# A minibinder on the strands and loops of a Nocardioides transferase

The surface this binder covers is a patch of short strands and loops on a 4'-phosphopantetheinyl transferase from Nocardioides, where leucines, valines and prolines lie among arginines. An 84-residue helical minibinder meets it mainly through helices 2 and 3. All structures and binding effects here are computed, not measured.

Target sequence: MTPTVHVAALWGSGHRAFQRARAEAYLADELCLSRVARLCVRCASPGHGRPVPLGASDAVHLSLAYAEDVVLVAWSSAPVGVDVERDAPGRGAGDYGDLRVWTRIEAIVKTSGEGLSREPVDLPELWTSPLPLPEGWVGTVACAVPAELSWRSGHPAHRGGPAAPPR

Starting binder: MNKEVDKILEEALKKKGMTLEEFKKLIRKSIKNHLKEVPDMTEEEIIEAVAIAELRAVPAGEVSKESMKEYVKVIYDEVIEELK

The predicted pose of the binder on its target:
Amino acid sequence: MTPTVHVAALWGSGHRAFQRARAEAYLADELCLSRVARLCVRCASPGHGRPVPLGASDAVHLSLAYAEDVVLVAWSSAPVGVDVERDAPGRGAGDYGDLRVWTRIEAIVKTSGEGLSREPVDLPELWTSPLPLPEGWVGTVACAVPAELSWRSGHPAHRGGPAAPPR
Amino acid sequence: MNKEVDKILEEALKKKGMTLEEFKKLIRKSIKNHLKEVPDMTEEEIIEAVAIAELRAVPAGEVSKESMKEYVKVIYDEVIEELK
Repeated sequence: MTPTVHVAALWGSGHRAFQRARAEAYLADELCLSRVARLCVRCASPGHGRPVPLGASDAVHLSLAYAEDVVLVAWSSAPVGVDVERDAPGRGAGDYGDLRVWTRIEAIVKTSGEGLSREPVDLPELWTSPLPLPEGWVGTVACAVPAELSWRSGHPAHRGGPAAPPR
Repeated sequence: MNKEVDKILEEALKKKGMTLEEFKKLIRKSIKNHLKEVPDMTEEEIIEAVAIAELRAVPAGEVSKESMKEYVKVIYDEVIEELK
């Protein structure tokens, strides 16, 4: 059976910590989790690292990504990774030169998981999908197995574009 | 201590350049960090969080979530005794 990869966009400005807390609350409510914890297995810190779903009845994998006033939340029964970047004038091209390529690579890296590896790992060939973000954002989701995308935008604008966060 | 889980972990960790003893030290450190930094998490929550995160170190299906939680529980109890 082909798993569904769910991605939701949560729009709203705020400090990274606020955006993460809102995304964790959204996922906990959506998936009926007792909480979404954090853990970096490399440094053993609960203050950062991958999101960890607690109290789930079924296996579920999570990924979060942030760009200015959006946080993307992704979840699936299979390993999943998501990335998003702001594509504004003056955005540096960086080493990759293209945000489509960059976000695909980052989503794959997040999906693959470094875990406890201390050795370099070649990027595997994974299923990926571009995300239907409004103009000015570029995003990609990846999954460890072939999947189907279920996209949920949190801001159906009054004319179909992204709305500025309320102020 | 579960010898079958130890063996599976040793083989998976070898591919990552890590010994079983280093892995157990990271688990101990994670437990201590949770007790200090996230005091509102319960014993069960800490054990589950560590187990889920560390399951990524093994190939899918070779160690169940419940077996990993039992493994982590032993280490958790050792840490609690150490901190008395």

Each design is made from the best so far, called the parent. Residues belong to the binder unless marked as the target's.

## Helix 3 and its neighbors

What comes of p.Leu13Val, in helix 1 away from the interface, with p.Glu54Ala, where helix 3 touches target Val41? Predicted binding is reduced. Neither new residue holds a target contact, and alanine is probably too short to cover target Val41.

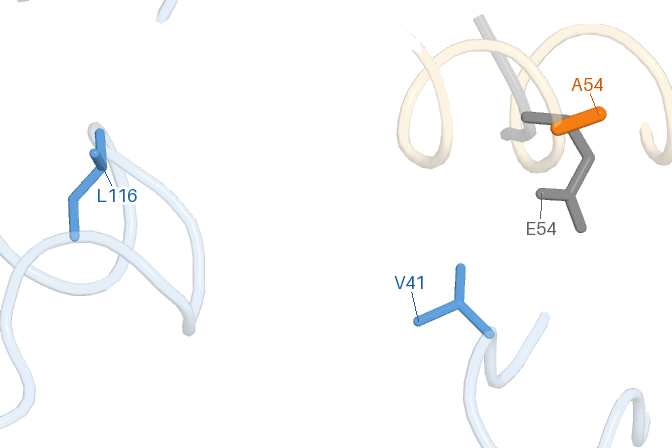
The p.Glu54Ala edit near target Val41 and Leu116, with the old side chain gray, the new one orange and target residues blue. Each close-up shows one of several predicted models, with close polar atoms joined by dashes; the text counts only contacts that most of the models share.

Loop residue Met18 rests on target Leu116, while Glu48 in helix 3 touches target Leu54 and hydrogen-bonds to the backbone of target Gly55. How do p.Met18Gln and p.Glu48Val fare? They come out far behind in the prediction. Gln18 loses contact, and Val48 still meets the leucine but loses the hydrogen bond. Either loss could contribute.

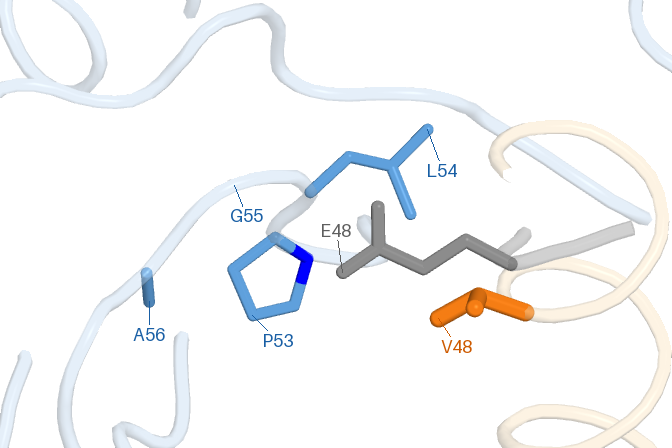
The p.Glu48Val edit beside target Leu54 and Gly55.

What about p.Met18Ile, at that same loop contact, with p.His34Gln, where helix 2 touches target Leu39 and Pro46? Predicted binding is essentially unchanged. Ile18 leaves target Leu116, while Gln34 trades its old contacts for a possibly compensating hydrogen bond to the backbone of target Arg38.

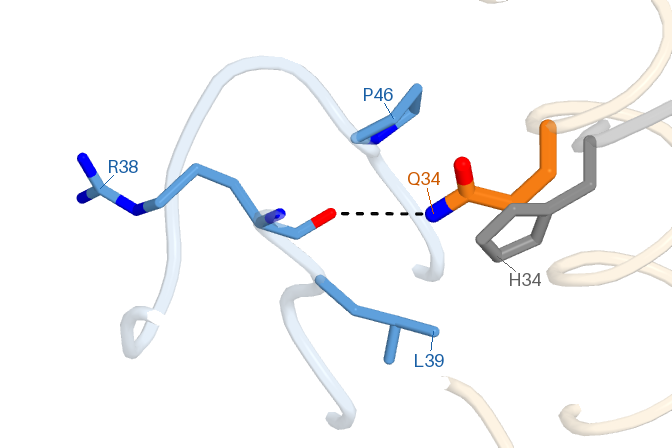
The p.His34Gln edit with target Arg38, Leu39 and Pro46.

## Around target Arg35 and Leu116

Glu45 in helix 3 forms a salt bridge with target Arg35 and touches target Leu54. What if p.Glu45Gln accompanies another edit of that histidine, p.His34Val? Predicted binding is improved, and this becomes the parent. Val34 keeps target Pro46 and Gln45 keeps target Leu54. The salt bridge goes, but Met41 now meets target Arg35, and Ser30 and Val50 reach target Leu39, suggesting a closer overall fit.

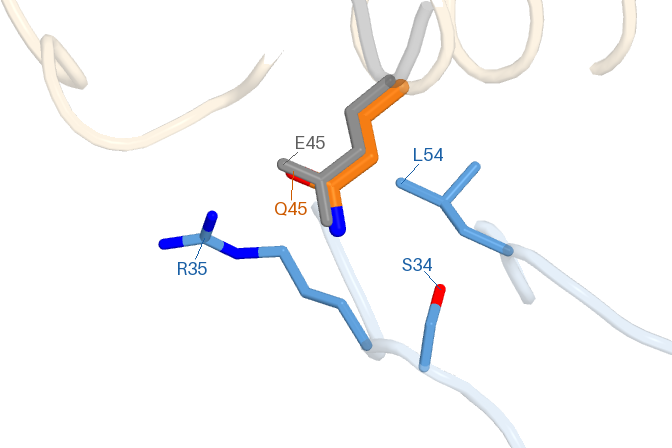
The p.Glu45Gln edit near target Ser34, Arg35 and Leu54.

Phe23 in helix 2 lies against target Leu116, and loop residue Met41 against target Arg35. What do p.Phe23Asn and p.Met41Ala do? They are predicted to impair binding severely. No reliable bound structure emerges, so lost hydrophobic packing, at the interface or within the binder, is only a possible explanation.

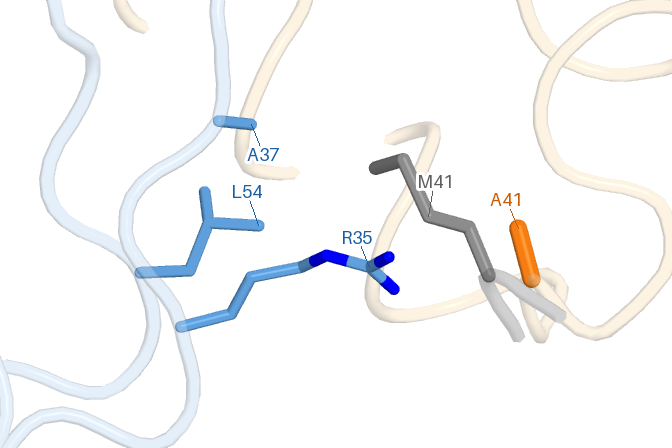
The p.Met41Ala edit, overlaid on the parent's pose, near target Arg35, Ala37 and Leu54.

Loop residue Val38 touches target Pro46, while Glu54 and Ala57 in helix 3 touch target Val41 and Leu116, respectively. How does a design with p.Val38Asp, p.Glu54Tyr and p.Ala57Gln compare? It comes out ahead in the prediction, and all three edits carry forward. Asp38 only grazes the proline. Tyr54 covers target Leu39 and Val41, Gln57 stays on target Leu116, and they hydrogen-bond to the backbone at target Val41 and Leu116. Combining packing with backbone bonds plausibly suits these loops.

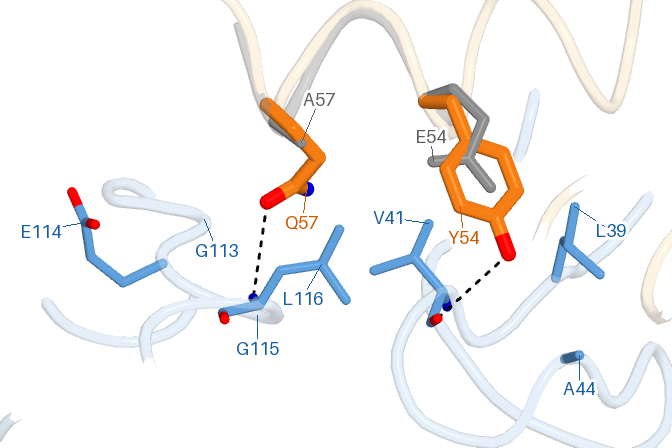
The p.Glu54Tyr and p.Ala57Gln edits among target Leu39, Val41 and Leu116.

## Helix 3 against the strands

Ala49 touches target Leu54, Tyr54 holds target Leu39 and Val41, and Arg56 lies against target Arg50 despite their like charges. What follows from p.Ala49Tyr, p.Tyr54Ile and p.Arg56Ser? The combination is computed to be strongly unfavorable. Tyr49 makes broad contact, but Ile54 disengages, Ser56 scarcely reaches the target, and Lys16, Met18 and Phe23 leave target Leu116. Those losses apparently outweigh anything the new ring adds.

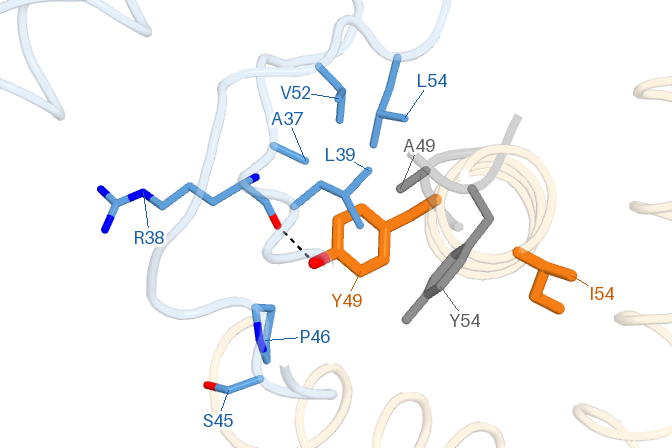
The p.Ala49Tyr and p.Tyr54Ile edits with target Arg38, Leu39, Val52 and Leu54.

What about p.Ala49Val, again beside target Leu54, with p.Gln57Val at the hydrogen bond to target Leu116? The prediction is about level with the parent. Val49 adds target Val52, while Val57 keeps its packing without the bond, so gain and loss may cancel.

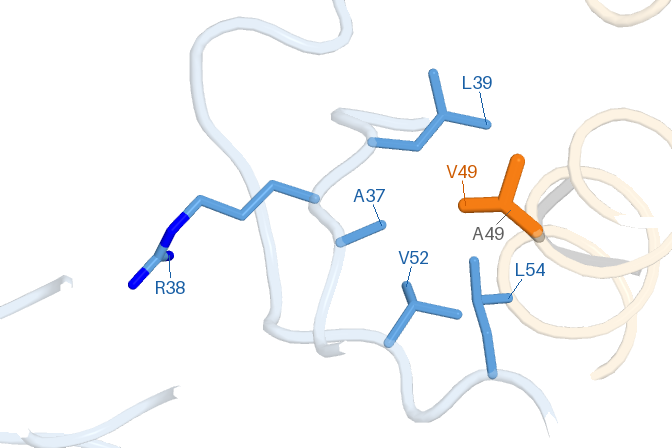
The p.Ala49Val edit facing target Val52 and Leu54.

And if that alanine undergoes p.Ala49Leu, alongside p.Ser67Glu at a noncontacting site in helix 4? The pair is predicted to improve binding and enters the parent. Leu49 reaches target Ala37, Arg38, Leu39, Val52 and Leu54, and Asp38 gains a salt bridge with target Arg35. Glu67 makes no steady contact, so filling this largely nonpolar site is the likelier cause.

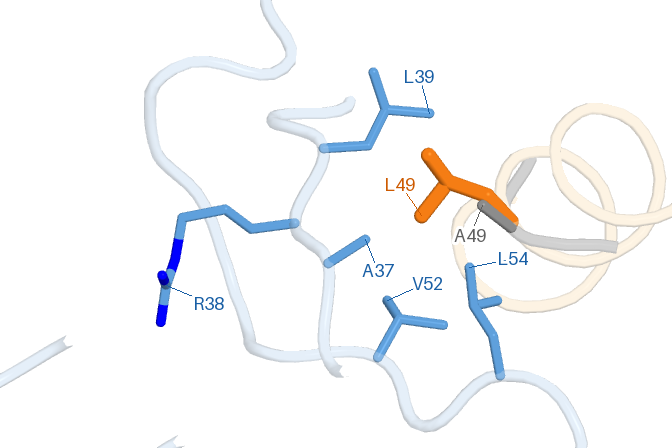
The p.Ala49Leu edit among target Ala37, Arg38, Leu39, Val52 and Leu54.

In helix 2, Glu22 pairs with target Arg118 and Glu37 touches target Pro46. What happens when p.Glu22Asp and p.Glu37Asp join p.Leu49Ala in that nonpolar site? Predicted binding is reduced. Asp37 keeps its contact, but Ala49 reaches only target Leu54, and the salt bridges from positions 22 and 38 disappear. Shorter reach probably costs both packing and charge pairing.

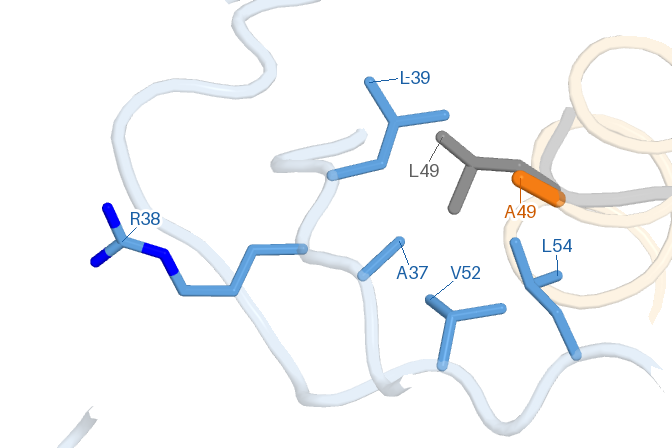
The p.Leu49Ala edit with target Ala37, Leu39, Val52 and Leu54.

## Target Leu39 and its surroundings

Ser30 in helix 2 touches target Leu39, and Asp38 pairs with target Arg35. Where do p.Ser30Ala and p.Asp38Gly lead? Predicted binding barely moves. Ala30 adds target Ala44 and Gly38 gives up the salt bridge, which may therefore be dispensable.

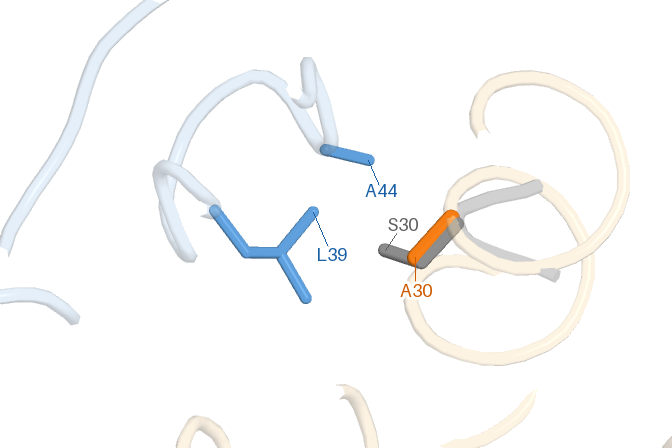
The p.Ser30Ala edit beside target Leu39 and Ala44.

In helix 3, Ala53 sits on target Leu39, while Arg56 touches target Arg50 and hydrogen-bonds to the backbone of target Pro51. What is the effect of p.Ala53Leu with p.Arg56Asn? The design comes out behind in the prediction. Leu53 adds target Val41, but Val50 and Tyr54 lose target Leu39, and Asn56 drops the arginine's contacts. Crowding at 53, lost reach at 56, or both could explain it.

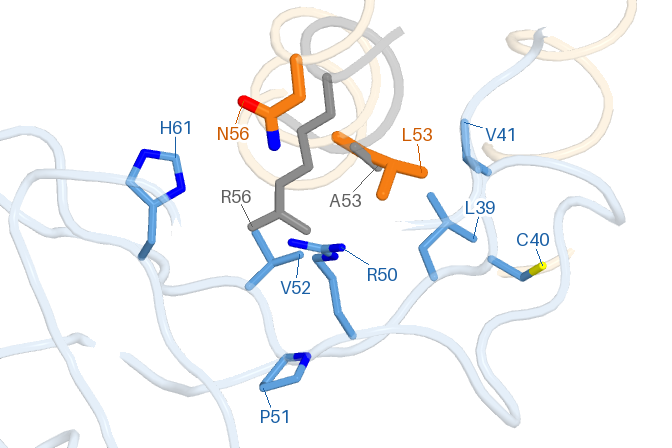
The p.Ala53Leu and p.Arg56Asn edits near target Leu39, Val41, Arg50 and Pro51.

How about p.Asp38Glu, at the salt bridge to target Arg35, with p.Ile52Val, where helix 3 meets target Val52? They are computed to be roughly neutral. Both contacts survive and Glu38 adds target Pro46, consistent with a small change in chemistry.

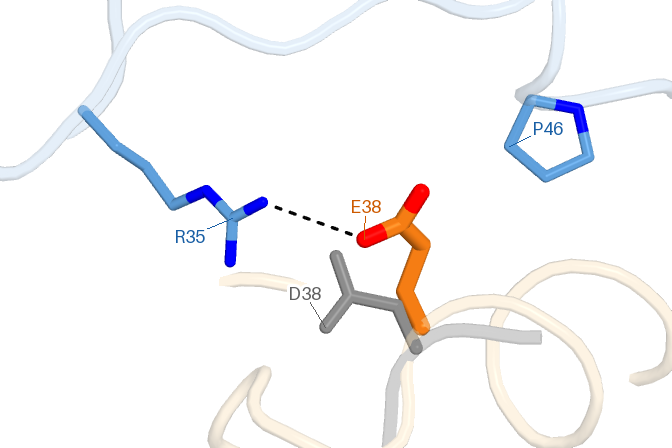
The p.Asp38Glu edit with target Arg35 and Pro46.

Lys29 in helix 2 touches target Ala44, and Leu49 fills the site between target Leu39 and Leu54. What do p.Lys29Arg and p.Leu49Arg bring? Predicted binding stays about the same. Arg29 keeps its contact. Arg49 lies against target Ala37 and Leu54 and hydrogen-bonds to the backbone of target Arg38 and Pro46, perhaps making up for lost nonpolar contact.

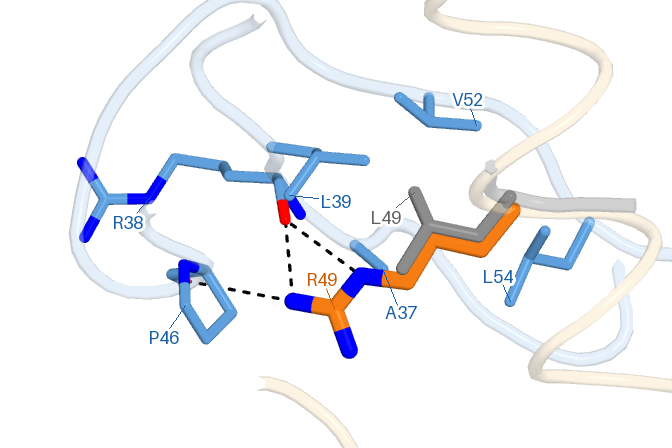
The p.Leu49Arg edit among target Ala37, Arg38, Pro46 and Leu54.

Met41 leans on target Arg35, and Gln57 bonds to target Leu116. How do p.Met41Leu and p.Gln57Ala compare? They leave predicted binding essentially unchanged. Leu41 keeps the arginine contact, and Ala57 touches target Val41 and Leu116, suggesting that the glutamine's hydrogen bond is optional.

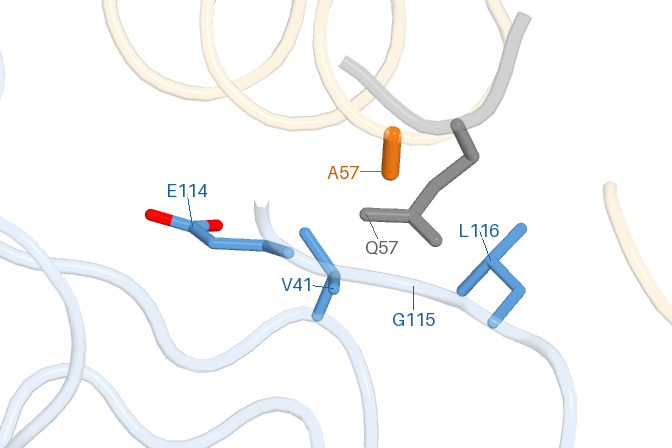
The p.Gln57Ala edit near target Val41 and Leu116.

## What this surface wants

The best design carries p.His34Val, p.Val38Asp, p.Glu45Gln, p.Ala49Leu, p.Glu54Tyr, p.Ala57Gln and p.Ser67Glu. It comes out far ahead of the start in the prediction, with a confidently modelled interface.

Final binder: MNKEVDKILEEALKKKGMTLEEFKKLIRKSIKNVLKEDPDMTEEQIIELVAIAYLRQVPAGEVSKEEMKEYVKVIYDEVIEELK

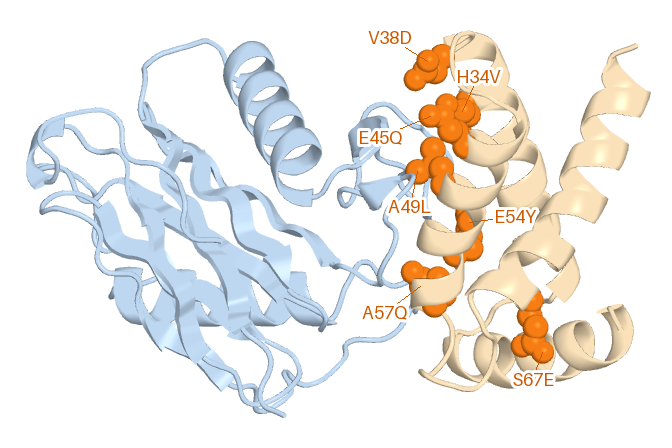
The final complex, with the target pale blue, the binder pale orange and side chains that differ from the start as orange spheres.

Because every design combines edits, individual roles are inferred. The predictions favor a long side chain at binder position 49, either leucine or arginine, and tyrosine at 54 to cover target Leu39 and Val41 while bonding to the backbone. They also favor retaining Phe23 against target Leu116, methionine or leucine at 41, the far-reaching Glu22, Glu48 and Arg56, and a small Ala53. Val34 and Gln45 are favored as a pair, while positions 38 and 57 accept varied side chains.

The changes to avoid, by these predictions, are shortening the side chains at 22, 23, 41, 48, 49, 54 or 56 until they lose their contacts, and adding bulk at the expense of neighboring contacts.